The target is a DUF1214 domain-containing protein from Rhodococcus: MKSTMSGLGQAYLGAYLDADGNWLDGGRAYTLHVPAGVPAKLFWSATVYDVDTRCLVDNEQGRGDRGSRDTDLVVGDDGSVDLYFGPTAPPSRESNWVQTIPDRHWFCYFRLYGPLEPYFDRSWKLGDITGL

The starting design is a 79-residue minibinder: GKERFIYQYVYNEDAESFDDADFSNPVPISELGDDDDSEEGEMRLMDKVLERYLDVMEDIVRKKKTKRAYLYIYTYVSN

This is the structural model for those sequences.
């Protein structure tokens, strides 16, 4: 890192492949574990895009994102969040779910608005999107 | 003038560090077209910034077969 940029700008962490190195498949169910203490001064979000169109996923929900500003987001006891992706709603976790489209590949950008030092020194890390 | 510019950093997974190669080639915000100074407007502007670089990020994933691509962006006002 050239210099400390704590609290300035936005960080984008794009994920295109699952933990096994395969392109993310819109017809399959996945999860992303968001560890507690996301180092964002203002907020974070995960936004889903279609690989071929590079546009926001065109789903029945009419939205491509879930994030810390969603008041209905289910948060774990330790402050972590599990996000879900797939063509059908996960039981009891619709608020943490972005619907993806079968026969389409997708990618996700996890965004930190105002990233703080733990992002830059990698003491906080986002893991892989994993298949369910 | 009073033009906001984008600086960008791309994380180099091989070096486990951010590259700052684009400091010498700032992109004027006016090329993205959004002039709304509200919080929502700034968020839309940053979404357009991401969209501008999606080709580059996807190419990195395809060429290096990395699972993730990292981009850090901030803006400043130039005199």
């Amino acid at each position: 890192m050239k210099s400390t940029m704590s609290g300035l700008g936005q960080a984008y962490l794009g994920a295109y492949l699952d933990a096994d190195g395969n392109w993310l498949d819109g017809g399959r169910a996945y999860t992303l574990h968001v560890p507690a203490g996301v180092p964002a001064k203002l907020f974070w979000s995960a936004t889903v895009y279609d690989v071929d169109t590079r546009c926001l996923v065109d789903n029945e929900q009419g939205r491509g994102d879930r994030g810390s500003r969603d008041t209905d987001l289910v948060v774990g006891d330790d402050g972590s969040v599990d996000l879900y992706f797939g063509p059908t709603a996960p039981p009891s976790r619709e608020s943490n779910w972005v619907q993806t489209i079968p026969d389409r590949h997708w990618f996700c950008y996890f965004r930190l608005y105002g990233p703080l030092e733990p992002y830059f020194d990698r003491s906080w890390k986002l893991g892989d999107i994993t298949g369910l | 003038g009073k033009e906001r510019f984008i600086y960008q950093y791309v994380y180099n997974e091989d070096a486990e560090s951010f590259d700052d190669a684009d400091f010498s080639n700032p992109v004027p915000i006016s090329e993205l077209g959004d002039d709304d100074d509200s919080e929502e407007g700034e968020m839309r502007l940053m979404d357009k910034v991401l969209e501008r670089y999606l080709d580059v990020m996807e190419d990195i994933v395809r060429k290096k077969k990395t699972k993730r691509a990292y981009l850090y962006i901030y803006t400043y006002v130039s005199n």

The binder's third strand pairs with the target's backbone at Gln10, Tyr12 and Gly14. Its helix lies across target Tyr12, Tyr109, Tyr16 and Trp23, and forms salt bridges with target Arg54, Arg69 and Arg111.

All structures here are modeled, and every verdict on binding is a prediction from a computed interface score, not a measurement. Each mutant is compared with the parent, the best design so far. Substitutions are always in the binder, and the residues they touch are the target's.

What happens when methionine 46 goes to phenylalanine and glutamate 58 to leucine? In the helix, Met46 touches Gln10 and makes a backbone hydrogen bond with Tyr12, while Glu58 meets Tyr16 and forms a salt bridge with Arg54. The mutant is superior by the score and becomes the parent. Phe46 rests on Gly9 and Gln10, and Leu58 sits among Tyr16, Trp23, Arg54 and Phe107. Nonpolar burial may outweigh the lost salt bridge, though neither substitution can be credited alone.

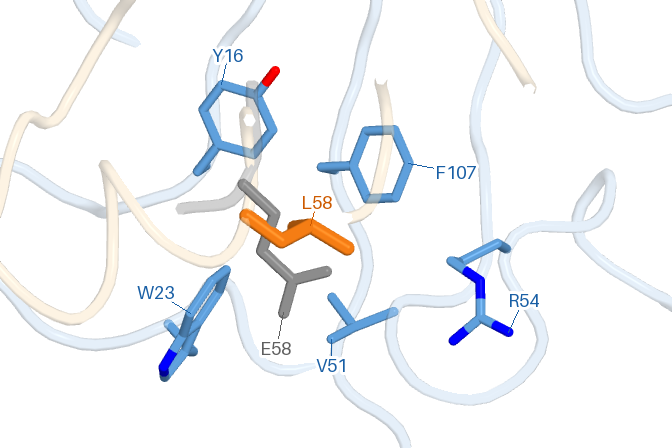
Glutamate 58 to leucine, with the old side chain gray, the new one orange, and target Tyr16, Trp23, Val51, Arg54 and Phe107 blue. Here and below, any dashes link polar atoms that lie close in one sampled model; the description keeps to bonds found in a majority of the models.

How does threonine 75 to leucine fare? Thr75, in the third strand, only grazes Leu8. The substitution is predicted to be harmful and is dropped. Leu75 brushes Leu8 and Gly9, while binder Leu54 loses Arg54 and binder Lys67 loses a backbone bond to Leu17 and packing against Asp128. The local contacts do not explain these distant losses.

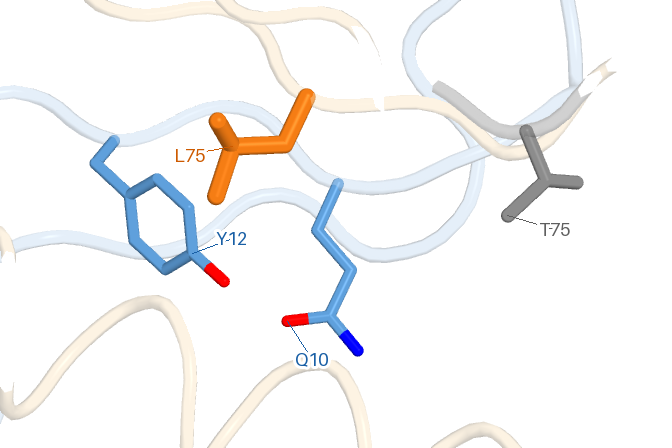
Threonine 75 to leucine near target Gln10 and Tyr12, with the old binder laid onto the new pose.

What about phenylalanine 18 to leucine with leucine 54 to glutamine? Phe18, in a loop, lightly touches Tyr119 and Phe120, and the helix's Leu54 lies against Arg54, Phe107 and Tyr109. The pair is predicted to be helpful, and both are kept. Leu18 skims Met5 and Phe120. Gln54 still meets Arg54 and Tyr109 and adds a hydrogen bond to the Arg54 backbone, while binder Tyr11 and Glu13 gain bonds to Tyr119 and Arg122. The added polar contacts are a plausible cause, but the two substitutions cannot be separated.

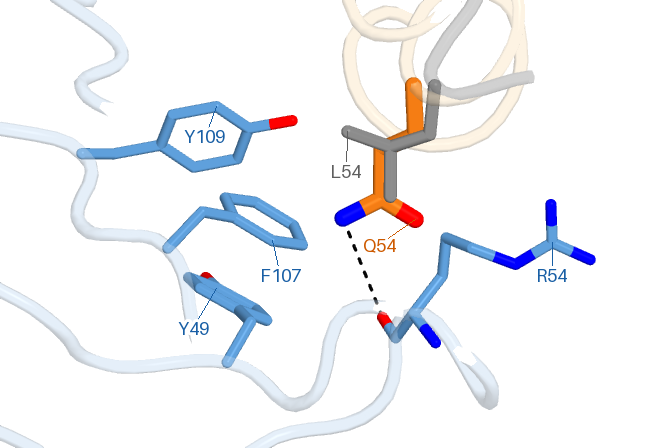
Leucine 54 to glutamine among target Tyr49, Arg54, Phe107 and Tyr109.

What does leucine 58 to phenylalanine do? Leu58 now nestles against Tyr16, Trp23 and Val51. This mutant is far inferior by the score, so the parent stays. The model finds no reliable binding arrangement, perhaps because a rigid ring fits this space less well than leucine.

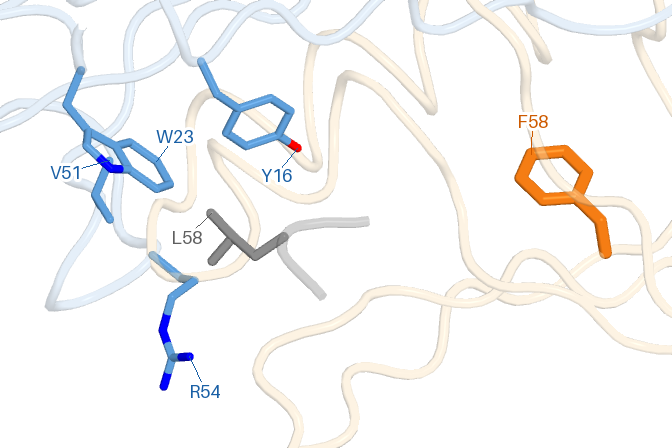
Leucine 58 to phenylalanine, laid onto the parent's pose beside target Tyr16, Trp23, Val51 and Arg54.

How do aspartate 47 to lysine and arginine 62 to phenylalanine fare together? Both lie in the helix, where Asp47 forms a salt bridge with Arg111 and Arg62 leans on Trp23. The pair is predicted to be very harmful and is discarded. The binder cannot be placed with confidence. Lysine would put a positive charge beside target Arg111, a likely penalty, although the phenylalanine may also contribute.

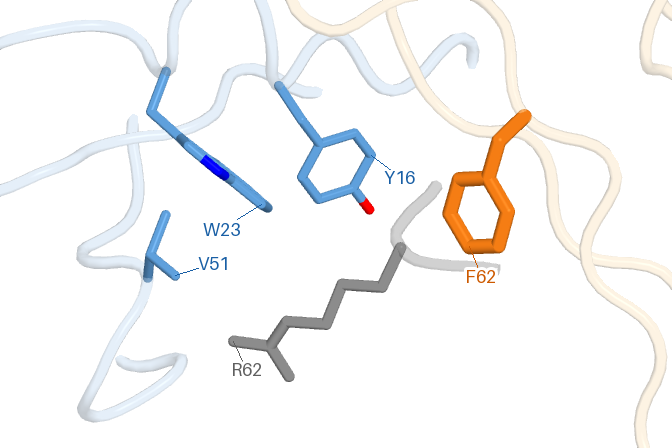
Arginine 62 to phenylalanine, laid onto the parent's pose near target Tyr16, Trp23 and Val51.

What follows from leucine 50 to valine? Leu50 reaches from the helix to Tyr12 and Tyr109. The substitution is predicted to be harmless but no real gain, and leucine stays. Valine touches both rings, so a shorter side chain apparently suffices.

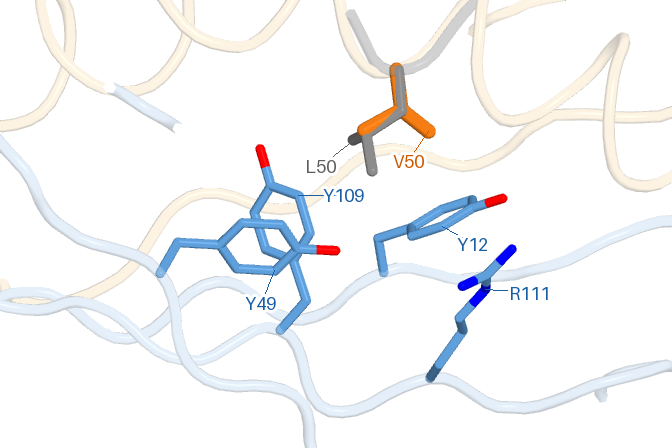
Leucine 50 to valine among target Tyr12, Tyr49, Tyr109 and Arg111.

What if leucine 18 goes to glycine, methionine 43 to glutamine, arginine 68 to histidine and leucine 71 to asparagine? Leu18 skims Met5 and Phe120, and the helix's Met43 covers Phe43 and Tyr113. In the third strand, Arg68 lies on Gly14 and Ala15, bonds to the backbone of Leu126 and Gly127, and forms a salt bridge with Asp128. Leu71 pairs with and rests against Tyr12. By the score, the mutant is far inferior, and it is set aside. The binder shifts: Gly18 and His68 hold no lasting contact, Gln43 bonds to Arg111, and Asn71 moves to Leu17. Disrupted strand pairing may be responsible, but no single substitution can be blamed.

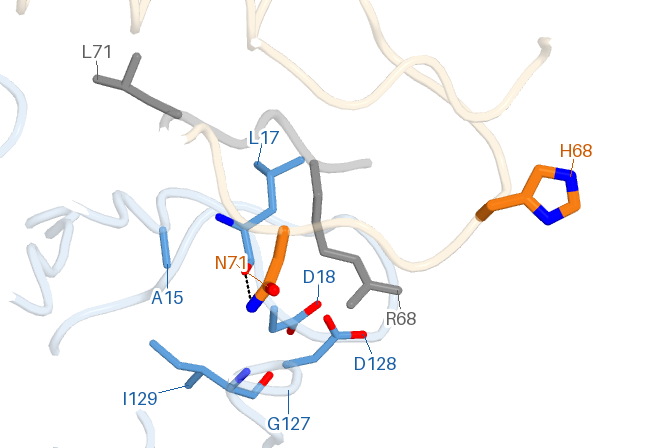
Leucine 71 to asparagine and arginine 68 to histidine near target Ala15, Leu17, Asp18 and Asp128, with the old binder laid onto the new pose.

And leucine 50 to glutamine? The parent's Leu50 still spans Tyr12 and Tyr109. The mutant is about level by the score and is not adopted. Gln50 keeps only Tyr12, suggesting that this position tolerates some polarity and can spare its contact with Tyr109.

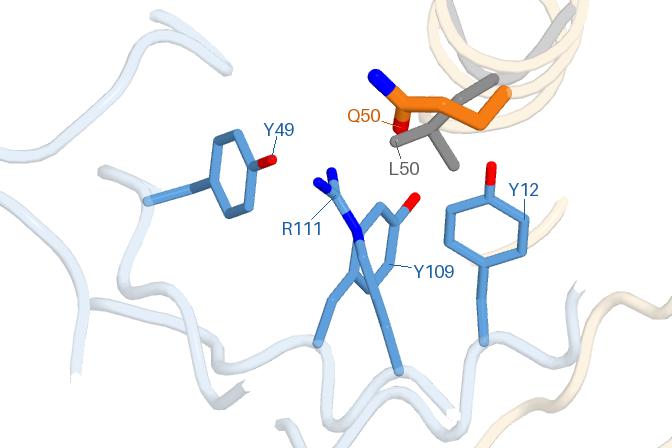
Leucine 50 to glutamine among target Tyr12, Tyr49, Tyr109 and Arg111.

What comes of leucine 71 to valine? This strand residue meets Tyr12 through both backbone and side chain. The substitution is predicted to be harmful, so leucine remains. Val71 keeps the backbone hydrogen bond but loses the packing. Valine generally suits strands, yet here it seems too short.

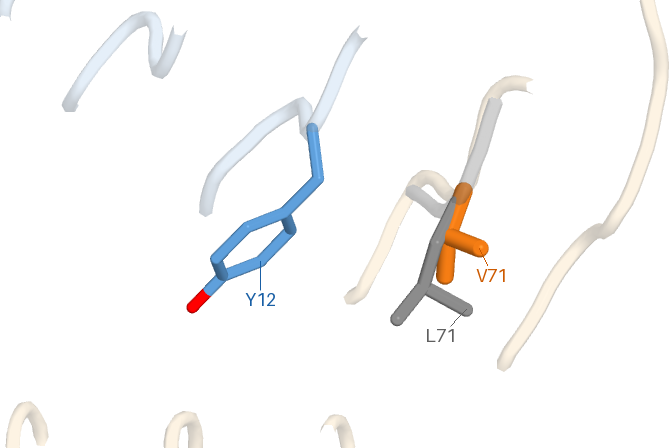
Leucine 71 to valine beside target Tyr12.

How does leucine 58 to tryptophan compare? Leu58 sits against Tyr16, Trp23 and Val51. The mutant is far inferior by the score and is rejected. Trp58 touches the same residues, but binder Arg62 loses Trp23 and binder Lys67 loses its backbone bond to Leu17. As with phenylalanine, an aromatic side chain may be too bulky here.

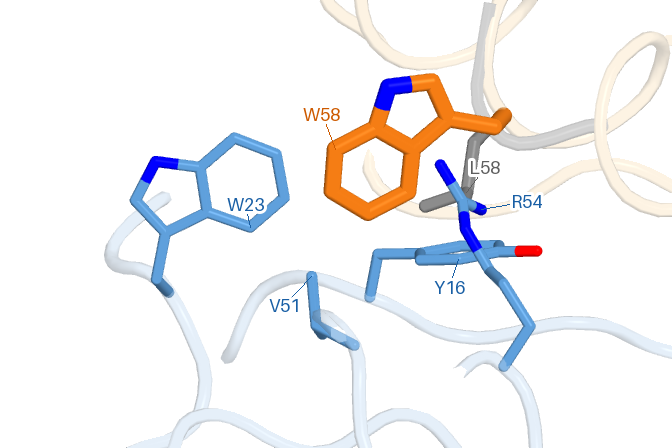
Leucine 58 to tryptophan among target Tyr16, Trp23, Val51 and Arg54.

What is the effect of alanine 69 to glutamine? Ala69, in the third strand, makes a backbone hydrogen bond with Gly14. Glutamine is predicted to be very harmful and is not kept. It preserves that bond and adds packing and a hydrogen bond with Tyr16. However, binder Gln54 loses Tyr109, and binder Lys67 loses packing on Ala19 and Asp128. The longer side chain probably disturbs the surrounding fit.

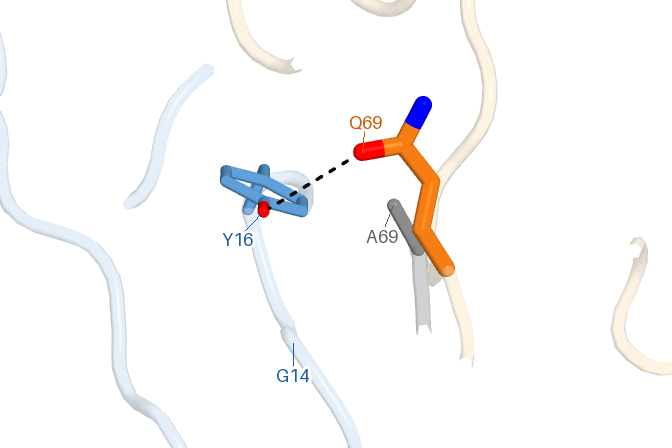
Alanine 69 to glutamine beside target Gly14 and Tyr16.

What about phenylalanine 46 to asparagine? Phe46 extends from the helix onto Gly9 and Gln10. The score rates this mutant far inferior, and the parent stands. No dependable pose emerges, which suggests that a small polar side chain cannot replace the ring's nonpolar surface.

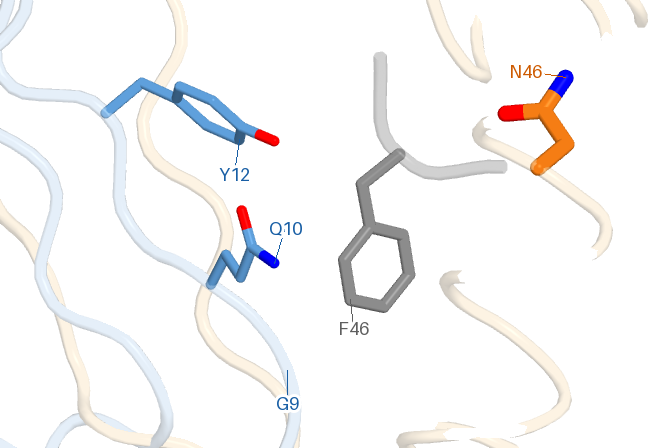
Phenylalanine 46 to asparagine, laid onto the parent's pose near target Gly9, Gln10 and Tyr12.

How does threonine 75 to leucine fare in the present parent? Thr75 now has no consistent target contact. This time the substitution is predicted to be helpful and is carried forward. Leu75 has no consistent contact either, although binder Gln54 gains a hydrogen bond to Tyr109. The contacts do not explain the reversal, which may reflect the changed residues at binder positions 18 and 54 or variation in the modeling.

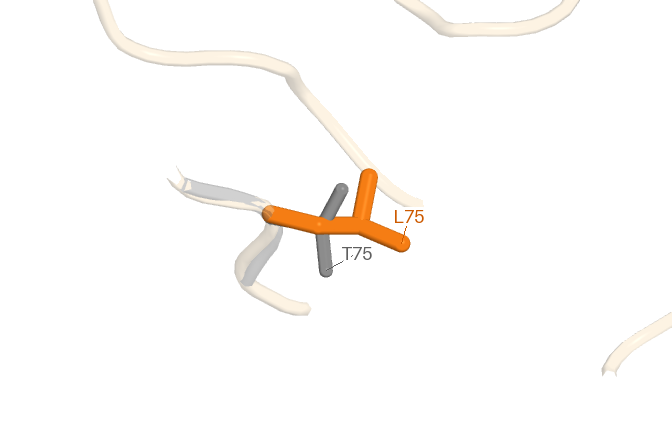
Threonine 75 to leucine, with no target residue close enough to be drawn.

What does isoleucine 73 to valine do? Ile73, in the third strand, pairs with the Gln10 backbone and touches Tyr12. The mutant is superior by the score and takes over as parent. Val73 keeps the pairing but leaves Tyr12, which binder Phe46 now meets through packing and a backbone bond. Binder Glu39 also gains Leu42. Removing a methyl group may let the helix settle closer.

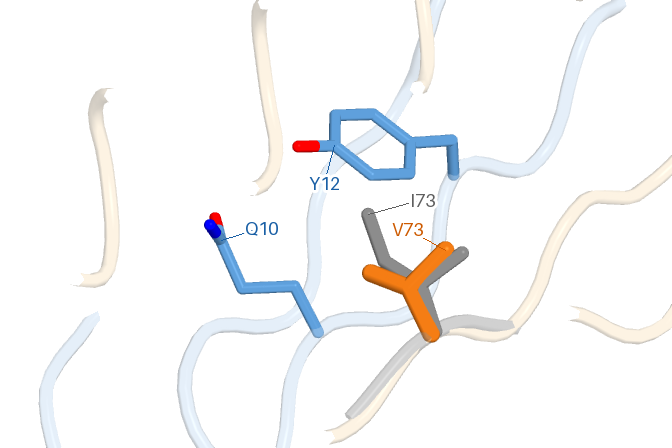
Isoleucine 73 to valine beside target Gln10 and Tyr12.

And arginine 62 to glutamine? Arg62 rests on Trp23. The substitution is predicted to be harmless, with no clear benefit, so arginine stays. Gln62 also rests on Trp23, implying that this contact needs no positive charge.

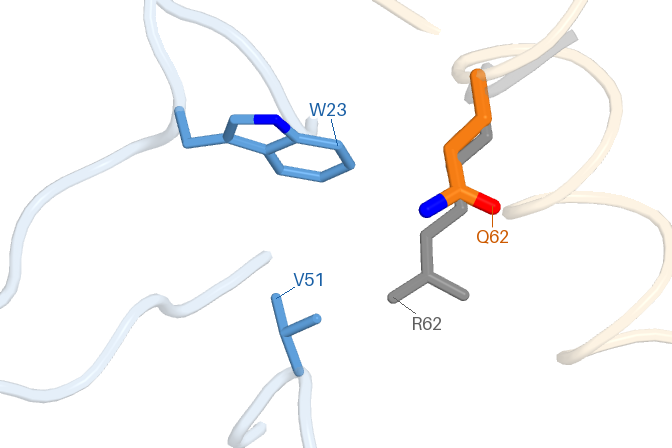
Arginine 62 to glutamine near target Trp23 and Val51.

What results from glutamine 8 to alanine, asparagine 12 to glycine, asparagine 25 to alanine and tyrosine 74 to glutamine? Gln8 in the first strand, Asn12 in a loop and Asn25 in the second strand have no stable target contact. Tyr74, in the third strand, covers Met5 and Leu8. Together they are predicted to be helpful, and all four are kept. Both alanines stay clear of the target, Gly12 grazes Arg122, and Gln74 retains only Leu8. Binder Arg68 gains packing on Leu126 but loses its salt bridge with Asp128. These mixed changes identify no single cause.

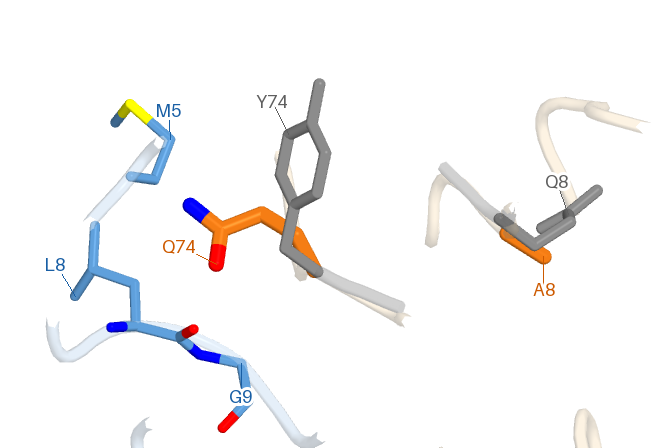
Tyrosine 74 to glutamine and glutamine 8 to alanine, with target Met5, Leu8 and Gly9.

How do tyrosine 7 to arginine and aspartate 19 to glutamate fare? Tyr7, in the first strand, has no regular target partner, and the loop's Asp19 just brushes Lys2. The mutant is inferior by the score and is dropped. Neither new residue holds a contact, while binder Tyr11 loses its bond to Tyr119 and binder Asp47 its bonds to Tyr12. The effect is presumably indirect.

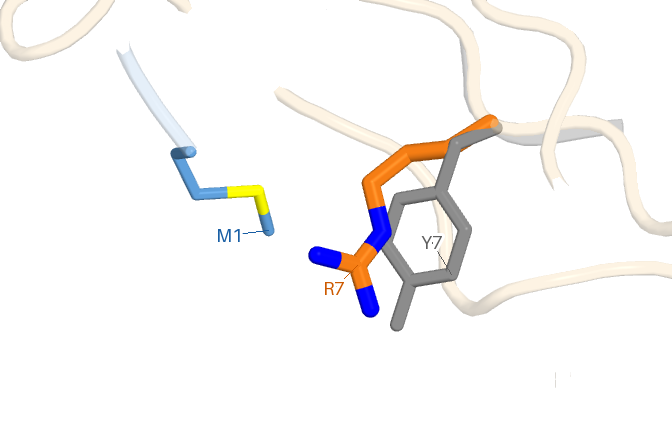
Tyrosine 7 to arginine, with target Met1.

The best design overall is the parent left standing. It is far superior to the start by the score, and its interface is predicted with confidence: GKERFIYAYVYGEDAESLDDADFSAPVPISELGDDDDSEEGEMRLFDKVLERYQDVMLDIVRKKKTKRAYLYVQLYVSN

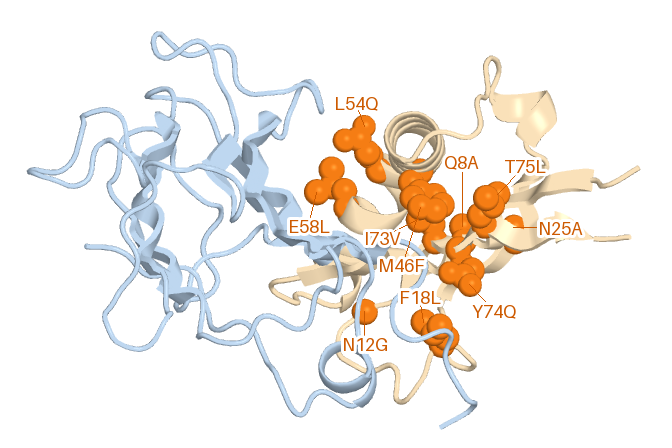
The final complex, with the target pale blue, the binder pale orange and side chains that differ from the start as orange spheres.

For this target, the predictions favor a binder strand paired with target Gln10, Tyr12 and Gly14. Along that strand they prefer small alanine at 69, leucine at 71 to reach target Tyr12, and compact valine at 73. Binder Lys67, Arg68 and Tyr72 add broad contacts, though none is tested alone.

In the binder's helix, they favor a large nonpolar residue at 46 and leucine at 58, against target Tyr16 and Trp23. With less certainty, they support aspartate at 47 facing target Arg111 and glutamine at 54 bonding to target Arg54 and Tyr109. Binder positions 50 and 62 tolerate some change. The predictions argue against aromatic rings at 58, a long side chain at 69, a shortened one at 71, a small polar one at 46 and, probably, positive charge at 47.